# Fitting an antibody to the MTTase N-terminal domain

A protein surface that mixes greasy side chains with charges and exposed backbone poses a chemical problem. A binder gains by covering the nonpolar parts, but each polar group it buries loses water and needs a new partner. The MTTase N-terminal domain of tRNA-2-methylthio-N(6)-dimethylallyladenosine synthase from Finegoldia magna presents just such a site, built mostly from helices and loops.

Target sequence: PTYSIITHGCQMNEHDSEKIKTLLENMGFEKSDEKLDADFIIFNTCLVRENAEMKVYGQLGALKNLKRENPDMLIAVCGCMMQTGPARDIIREKYPQVDIVFGVNNINSLPYLIDRHLS

The binder is an antibody Fv with a heavy chain (HC) and a light chain (LC), each numbered sequentially.

Starting sequences: VH: QVQLVQSGAEVKKPGASVKVSCKAFGYTFTDDPLHWVRQAPGQGLEWVGWINPKYGIYNYAQKFQGRVTMTRDTSISTAYMELSRLRSDDTAVYYCARGLLTPNGNLILDYWGQGTMVTVSS VL: DIQMTQSPSSVSASVGDRVTIACRASQSIDDYLNWYQQRPGKAPQLLIYAASNLQSGVPSRFSGSGSGTDFTLTINSLQPEDFATYYCQQSIGYPFTFGGGTKLEIK

Folding the sequences together gives this model.
Amino acid sequence: PTYSIITHGCQMNEHDSEKIKTLLENMGFEKSDEKLDADFIIFNTCLVRENAEMKVYGQLGALKNLKRENPDMLIAVCGCMMQTGPARDIIREKYPQVDIVFGVNNINSLPYLIDRHLS
Amino acid sequence: QVQLVQSGAEVKKPGASVKVSCKAFGYTFTDDPLHWVRQAPGQGLEWVGWINPKYGIYNYAQKFQGRVTMTRDTSISTAYMELSRLRSDDTAVYYCARGLLTPNGNLILDYWGQGTMVTVSS
Amino acid sequence: DIQMTQSPSSVSASVGDRVTIACRASQSIDDYLNWYQQRPGKAPQLLIYAASNLQSGVPSRFSGSGSGTDFTLTINSLQPEDFATYYCQQSIGYPFTFGGGTKLEIK
């Protein structure tokens, strides 16, 4: 299975994206050649300025259609905007295509979160 | 009705590898992850890791990273755990177990295989 | 890793007795605690999940309680089939970790 990490430039820590990459590759995922054509797509975002936030939400909206065609596709959102409960709740309510929401302080829990979702 | 049937006992020398199989019956093999747990003689239980049969993705306890490989063959509903560079303290019964999320959000191991004894001796 | 400590390590009791087994986690695990029973020579079997919920088919003489770090398993009116080793296990995160076990023996 393939993965893609989409890191938005809201001062996102590239170190966190590299950590997520290592975790996924240690789970048997391979990097996808295409950003939005993967079995597992992760958005790593910060608390965002308005236009960067709209770009993320636009991409999530587009993935709703792609996931309808491929129901096994997994979508995760993480980053500094996901550190607070209200932000996570908004994503869960507005974008049901998003399977996993986690904060950057919980990156090491990603395999557990994937297992919970797939169980 | 759910049943996990494991391969037979193995005797290995230090430095060798062992591959244990776990065949699933009575449920859709790809629906749930399979976990591996071991128990040294007279000792408690130690989690080794899991594999998700649908995606072929896995997660290993840090202690086993680099020595354990979990795979599956969905055409015969069978999962495998291979442990390499065996040493005497790997002597244990190795269990597979089905992972399940309960309605209240708890991860459990609800059905276990009968166990496979792996003995590592010179 | 979250360490699980069980006490006692063994207990000797008679049919009809009431037995209580303790399990302590090294940090809060909320109610993400499972109990397993292992009869001699057999695989473990799930007994209780989420601290207090009996798995289907488990007799009502088994009960569990606790949250956070301190948990108990209680067996009322012991039956001959209850003589086994009992393990607690946290399910809040990986690696899953088990207590050291409590062996329940016939007196």

Each variant is compared with the reference, the best design so far. Every structure here, and every gain, loss or tie in binding, is a computational estimate rather than a measurement.

## HC leucine 101 to alanine

HC Leu101, in CDR-H3, rests against the target's Ser119. The predicted effect of shortening it to alanine is to strengthen binding, and this variant becomes the reference.

Alanine still reaches Ser119. A small polar serine offers little to a bulky hydrocarbon, so a methyl group may provide the useful contact with less crowding.

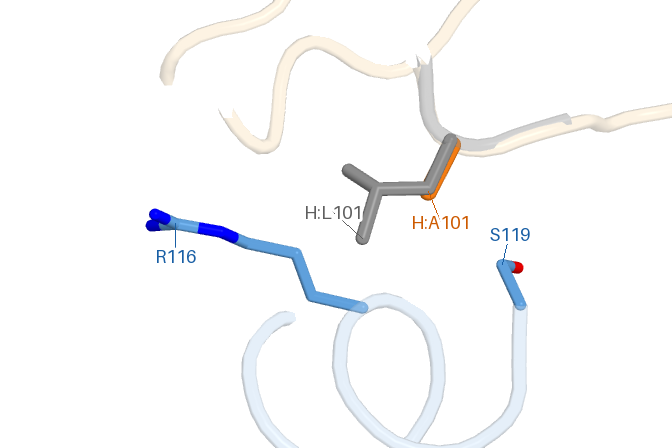
HC leucine 101 to alanine, with the old side chain in gray, the new one in orange, and target Arg116 and Ser119 in blue. Dashes in these pictures mark polar contacts in a single prediction; the description keeps to bonds found in a majority of the models.

## HC asparagine 104 to tyrosine

Further along CDR-H3, HC Asn104 only grazes the target's Arg116. Swapped into the reference, tyrosine impairs modelled binding, so asparagine stays.

The ring finds no lasting partner on the target. It may disturb the loop, although the contacts alone do not explain the loss.

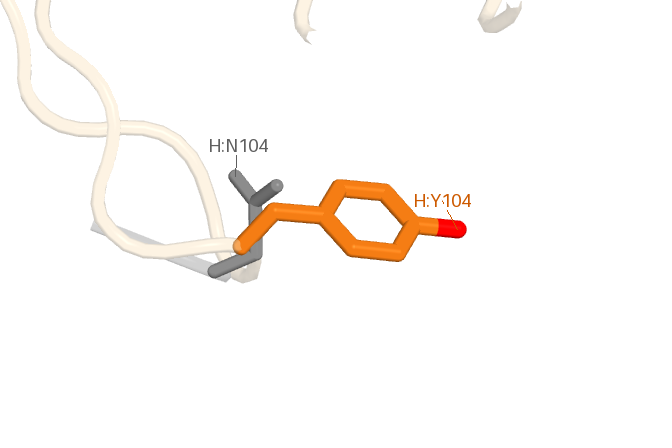
HC asparagine 104 to tyrosine, with no target residue near enough to show.

## LC tyrosine 32 to phenylalanine

LC Tyr32, in CDR-L1, hydrogen bonds to the target's Arg116. Phenylalanine, which lacks the hydroxyl, produces about the same predicted binding and is not kept.

The ring now lies against Arg116, while HC Tyr55 picks up contact with the target's Pro1. The hydrogen bond seems either dispensable or offset by packing.

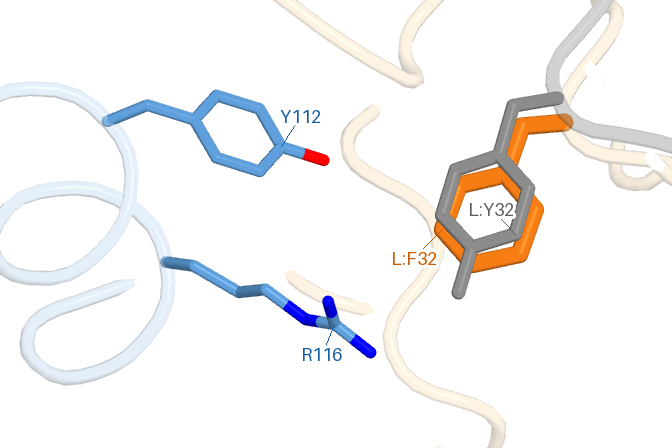
LC tyrosine 32 to phenylalanine, beside target Tyr112 and Arg116.

## LC tyrosine 32 to glutamate

Here the same tyrosine, bonded to the target's Arg116, gives way to an acid. Glutamate makes for a far worse predicted binder, and the reference stands.

Yet it forms a salt bridge with Arg116 and a hydrogen bond with the target's Tyr112. One possible explanation is that stripping water from the carboxylate costs more than these bonds return.

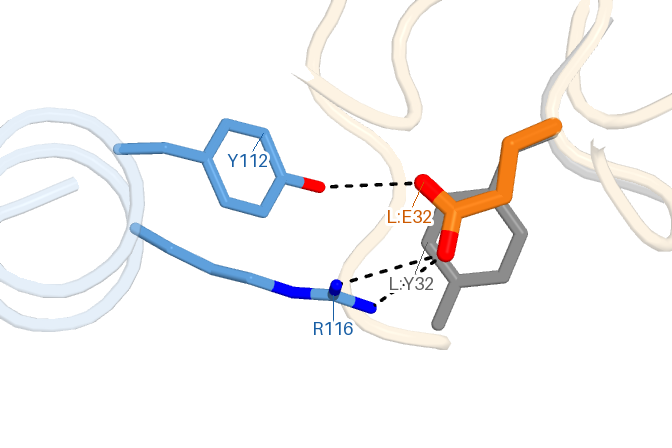
LC tyrosine 32 to glutamate, beside target Tyr112 and Arg116.

## HC proline 33 to serine

HC Pro33, in CDR-H1, makes only glancing contact with the target's Asp115 and Ser119. What serine does to computed binding is strengthen it, and the mutation joins HC Ala101 in the reference.

Serine hydrogen bonds to both target residues. Proline has no donor to offer, so the gain plausibly comes from giving these polar groups a partner, perhaps helped by a freer backbone.

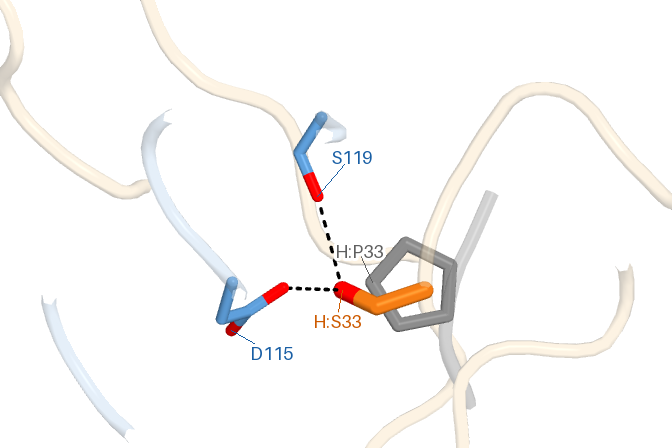
HC proline 33 to serine, with target Asp115 and Ser119.

## LC isoleucine 92 to tryptophan

LC Ile92, in CDR-L3, brushes the target's Tyr112. Placed in the reference, tryptophan slightly impairs predicted binding and is dropped.

The larger side chain still only skims Tyr112, suggesting added bulk with no useful packing in return.

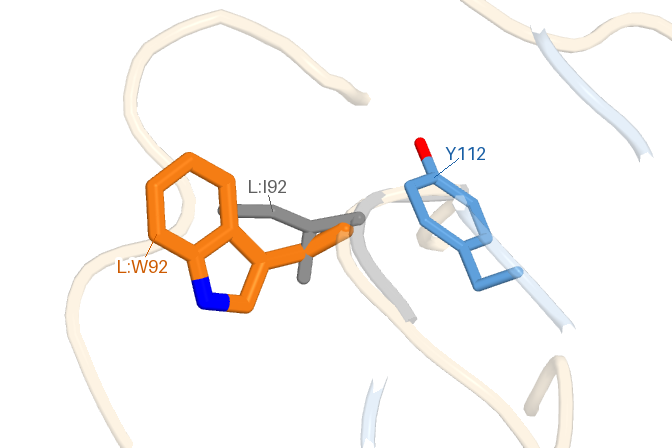
LC isoleucine 92 to tryptophan, near target Tyr112.

## HC tyrosine 55 to arginine

HC Tyr55, in CDR-H2, hydrogen bonds to the backbone of the target's Asp72 and leans on Leu74 and Leu118. Arginine produces roughly equivalent binding in the model, so tyrosine remains.

Arginine keeps those contacts and also packs against Asp72, while HC Ile57 gains contact with the target's Pro1. A long hydrocarbon stem with a donor at its tip can apparently do the same job as tyrosine.

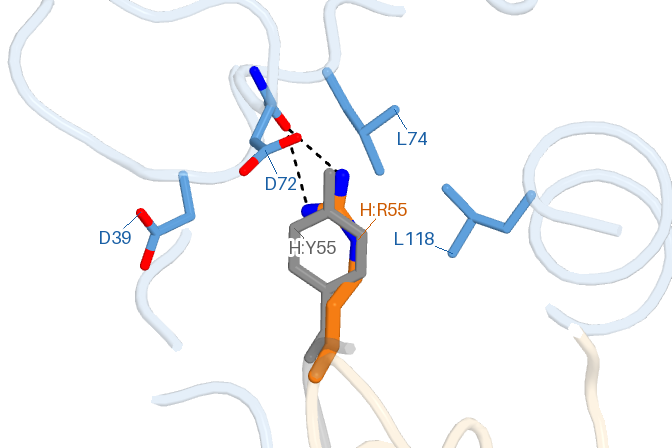
HC tyrosine 55 to arginine, among target Asp39, Asp72, Leu74 and Leu118.

## LC isoleucine 92 to alanine

This mutation trims LC Ile92, which lightly touches the target's Tyr112. Alanine makes for an essentially unchanged predicted binder and is not adopted.

The faint contact persists. Elsewhere, HC Tyr58 gains a hydrogen bond to the backbone of the target's Gly28, and LC Phe96 loses its packing against Tyr112. The isoleucine side chain probably contributes little.

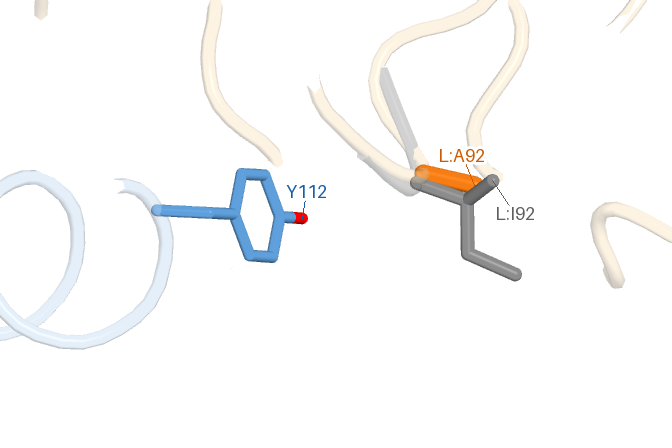
LC isoleucine 92 to alanine, near target Tyr112.

## HC glycine 105 to aspartate

HC Gly105, in CDR-H3, sits just within reach of the target's Tyr112 and Arg116. Aspartate leaves predicted binding about as it is, and glycine stays.

The acid settles against Arg116 without forming a salt bridge. Simply placing opposite charges side by side does not guarantee a gain.

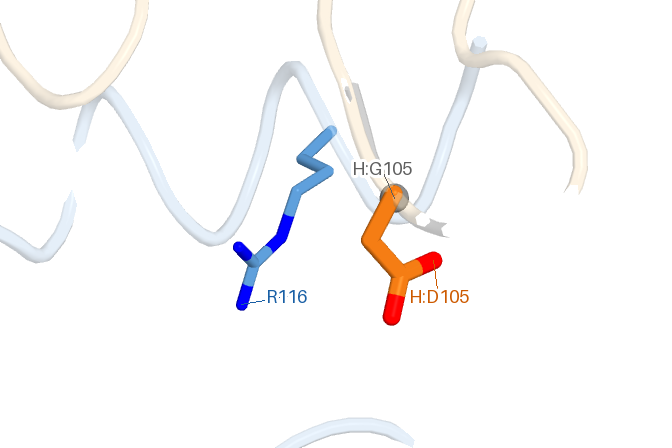
HC glycine 105 to aspartate, next to target Arg116.

## HC glycine 99 to leucine

At the start of CDR-H3, HC Gly99 scarcely meets the target's Ser119. Swapped into the reference, leucine boosts modelled binding and is carried forward with HC Ser33 and Ala101.

Leucine itself only grazes the target's Asp115 and Ser119. HC Trp50 gains packing against the target's Pro111, while HC Ser33 loses its bond to Ser119 and LC Phe96 its packing against the target's Tyr112. These contacts give no clear explanation, but leucine may fill space or steady the loop.

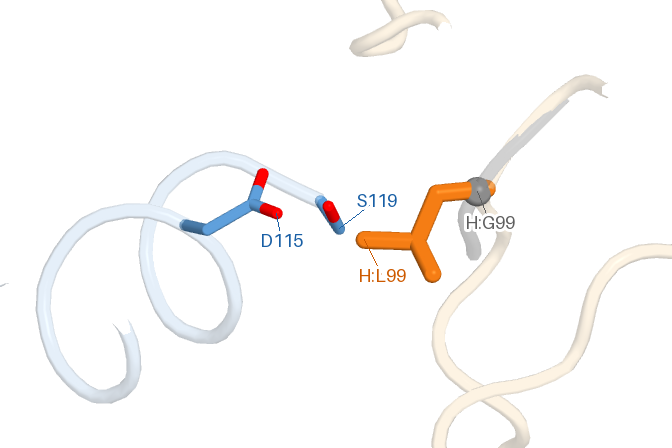
HC glycine 99 to leucine, with target Asp115 and Ser119.

## HC tyrosine 58 to phenylalanine

HC Tyr58, in CDR-H2, lies against the target's Met27 and Gly28, and its backbone hydrogen bonds to that of Met27. Phenylalanine produces comparable predicted binding and is not retained.

All these contacts survive, which suggests that the hydroxyl matters little.

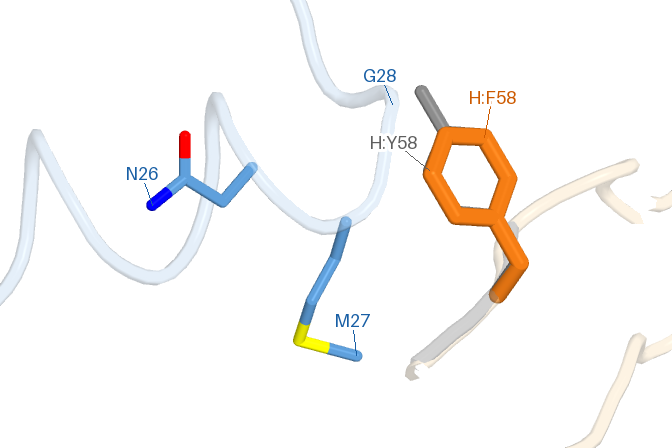
HC tyrosine 58 to phenylalanine, alongside target Asn26, Met27 and Gly28.

## LC serine 91 to phenylalanine

LC Ser91, in CDR-L3, hydrogen bonds through its backbone to the target's Tyr112. Phenylalanine makes for much the same predicted binder, so serine stays.

The backbone bond persists, probably explaining the tolerance. HC Ser33 also gains hydrogen bonding to the target's Ser119, and HC Tyr55 packs against its Asp72, without evident net benefit.

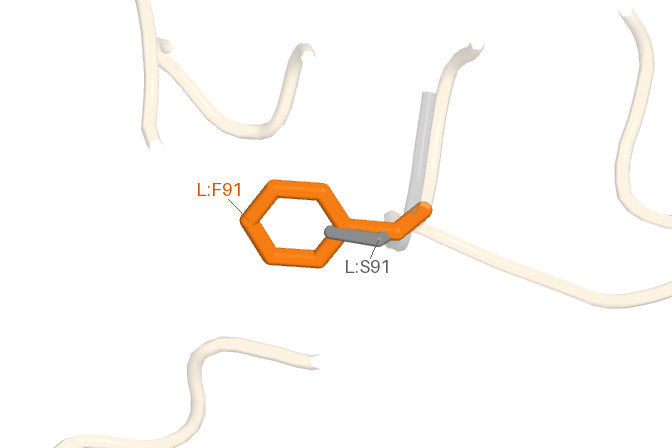
LC serine 91 to phenylalanine, with no target residue close enough to draw.

## HC lysine 54 to asparagine

HC Lys54, in CDR-H2, rests on the target's Asp72 and forms a salt bridge with it. Asparagine leaves computed binding about where it is, and lysine remains.

Asparagine hardly reaches Asp72, though HC Tyr55 now packs against that residue. The salt bridge may be worth little, as is common when water competes for the charges.

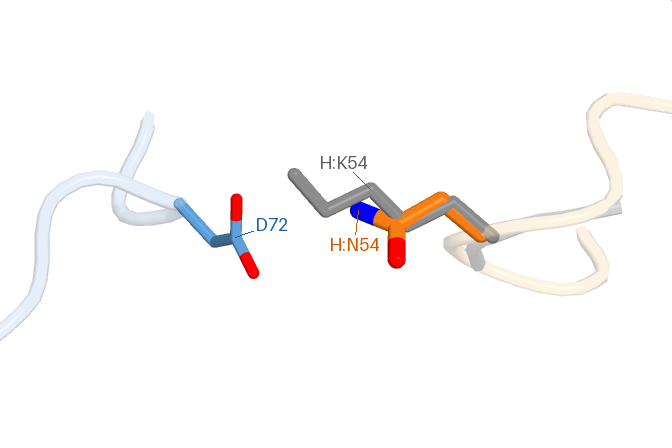
HC lysine 54 to asparagine, near target Asp72.

## HC asparagine 59 to valine

HC Asn59, in CDR-H2, sits against the target's Pro111. Put into the reference, valine does not appreciably alter predicted binding and is set aside.

Valine contacts the target's Met27 instead. HC Tyr55 and LC Phe96 gain packing against target Asp72 and Tyr112 respectively, while HC Trp50 and LC Tyr94 lose it against Pro111 and Asp115. The exchanges may simply cancel.

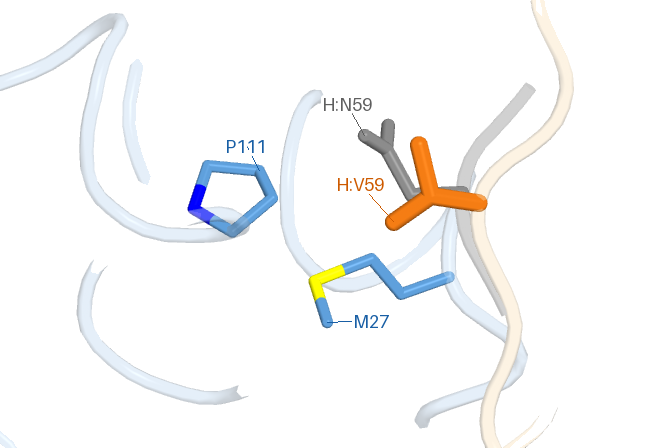
HC asparagine 59 to valine, with target Met27 and Pro111.

## LC tyrosine 32 to arginine

In the current reference, LC Tyr32 only skims the target's Tyr112 and Arg116. Arginine produces similar modelled binding and is not kept.

It makes no stable target contact, so this position seems to supply little direct grip. Glutamate's penalty therefore probably reflects something about the acid more than the loss of the ring.

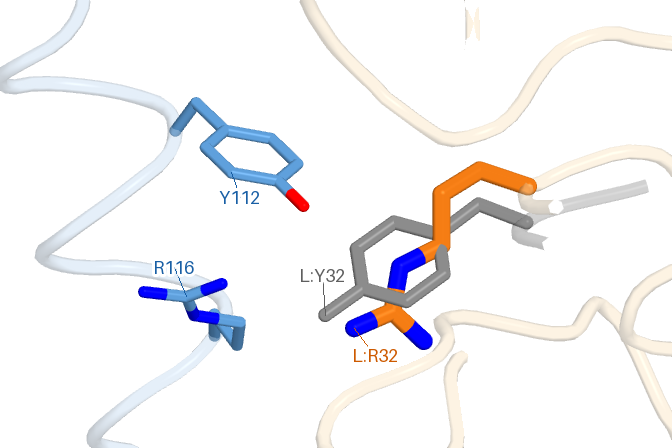
LC tyrosine 32 to arginine, with target Tyr112 and Arg116.

## HC tyrosine 55 to leucine

HC Tyr55 currently bonds to the backbone of the target's Asp72 and covers Leu118. Leucine makes for an about equal predicted binder, leaving the reference unchanged.

Leucine merely brushes the target's Pro1 and Leu118. The hydrogen bond disappears, and HC Lys54 stops packing against Asp72. This part of the interface appears forgiving.

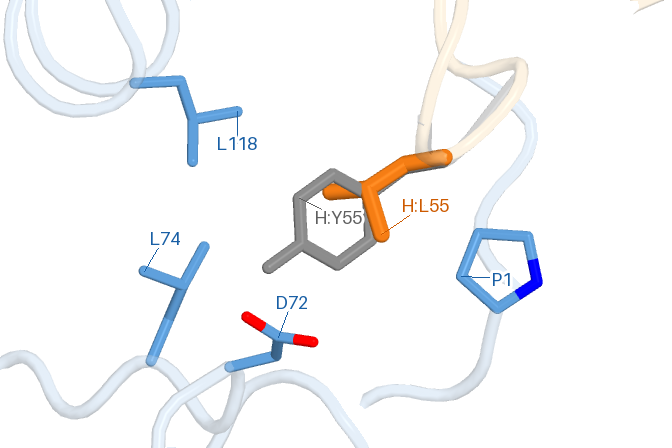
HC tyrosine 55 to leucine, among target Pro1, Asp72, Leu74 and Leu118.

## HC tyrosine 58 to proline

HC Tyr58 pairs backbone to backbone with the target's Met27 and packs against Met27 and Gly28. What proline does to predicted binding is weaken it severely, and tyrosine stays.

The modelled complex has no reliable arrangement, so new contacts cannot be assigned. Proline lacks an amide hydrogen and restricts the backbone, so it may break the pairing that phenylalanine preserves.

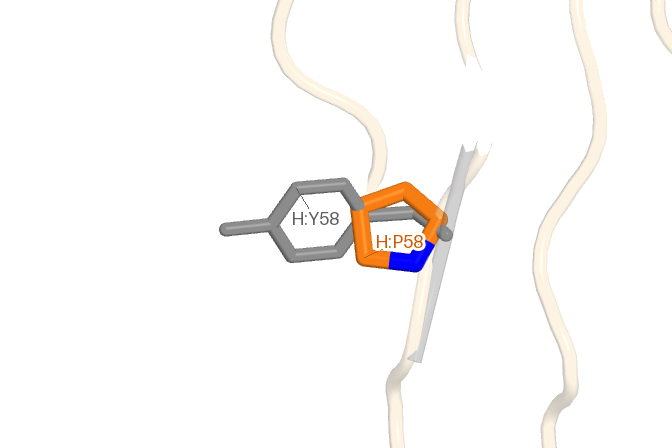
HC tyrosine 58 to proline, with the old binder overlaid on the new pose and no target residue near enough to show.

## The resulting design

The best design combines HC proline 33 to serine, glycine 99 to leucine and leucine 101 to alanine. It is predicted to bind far better than the start, and its interface is modelled with confidence.

Final sequences: VH: QVQLVQSGAEVKKPGASVKVSCKAFGYTFTDDSLHWVRQAPGQGLEWVGWINPKYGIYNYAQKFQGRVTMTRDTSISTAYMELSRLRSDDTAVYYCARLLATPNGNLILDYWGQGTMVTVSS VL: DIQMTQSPSSVSASVGDRVTIACRASQSIDDYLNWYQQRPGKAPQLLIYAASNLQSGVPSRFSGSGSGTDFTLTINSLQPEDFATYYCQQSIGYPFTFGGGTKLEIK

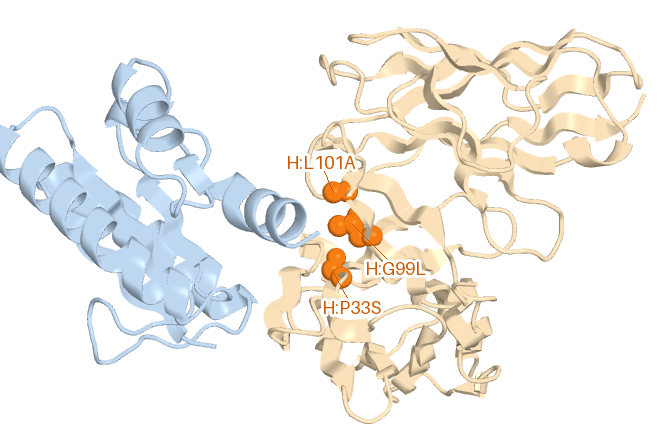
The whole final complex, with the target in pale blue, the binder in pale orange and the mutated side chains as orange spheres.

## What this target wants

The predictions favor a binder that gives the target's Asp115 hydrogen bond partners, here HC Ser33, HC His35 and LC Tyr94. Around them, HC Trp50, Ile57 and Leu107 and the ring of LC Tyr94 cover the target's Met27, Phe29, Pro111, Tyr112 and Arg116. Apart from position 33, these roles rest on modelled contacts alone.

The preferred side chains are a small donor at HC 33, leucine over glycine at HC 99, and alanine over leucine at HC 101. Backbone bonds also hold the modelled interface, from HC 58 to the target's Met27 and from LC 91 and 92 to its Tyr112. Either tyrosine or phenylalanine serves at HC 58, while HC 54, 55, 59 and 105 and LC 91 tolerate the replacements tried.

The predictions argue most strongly against proline at HC 58 and glutamate at LC 32, plainly against tyrosine at HC 104, and mildly against tryptophan at LC 92. On this surface, neither a new salt bridge nor a bigger ring is enough by itself to improve expected binding.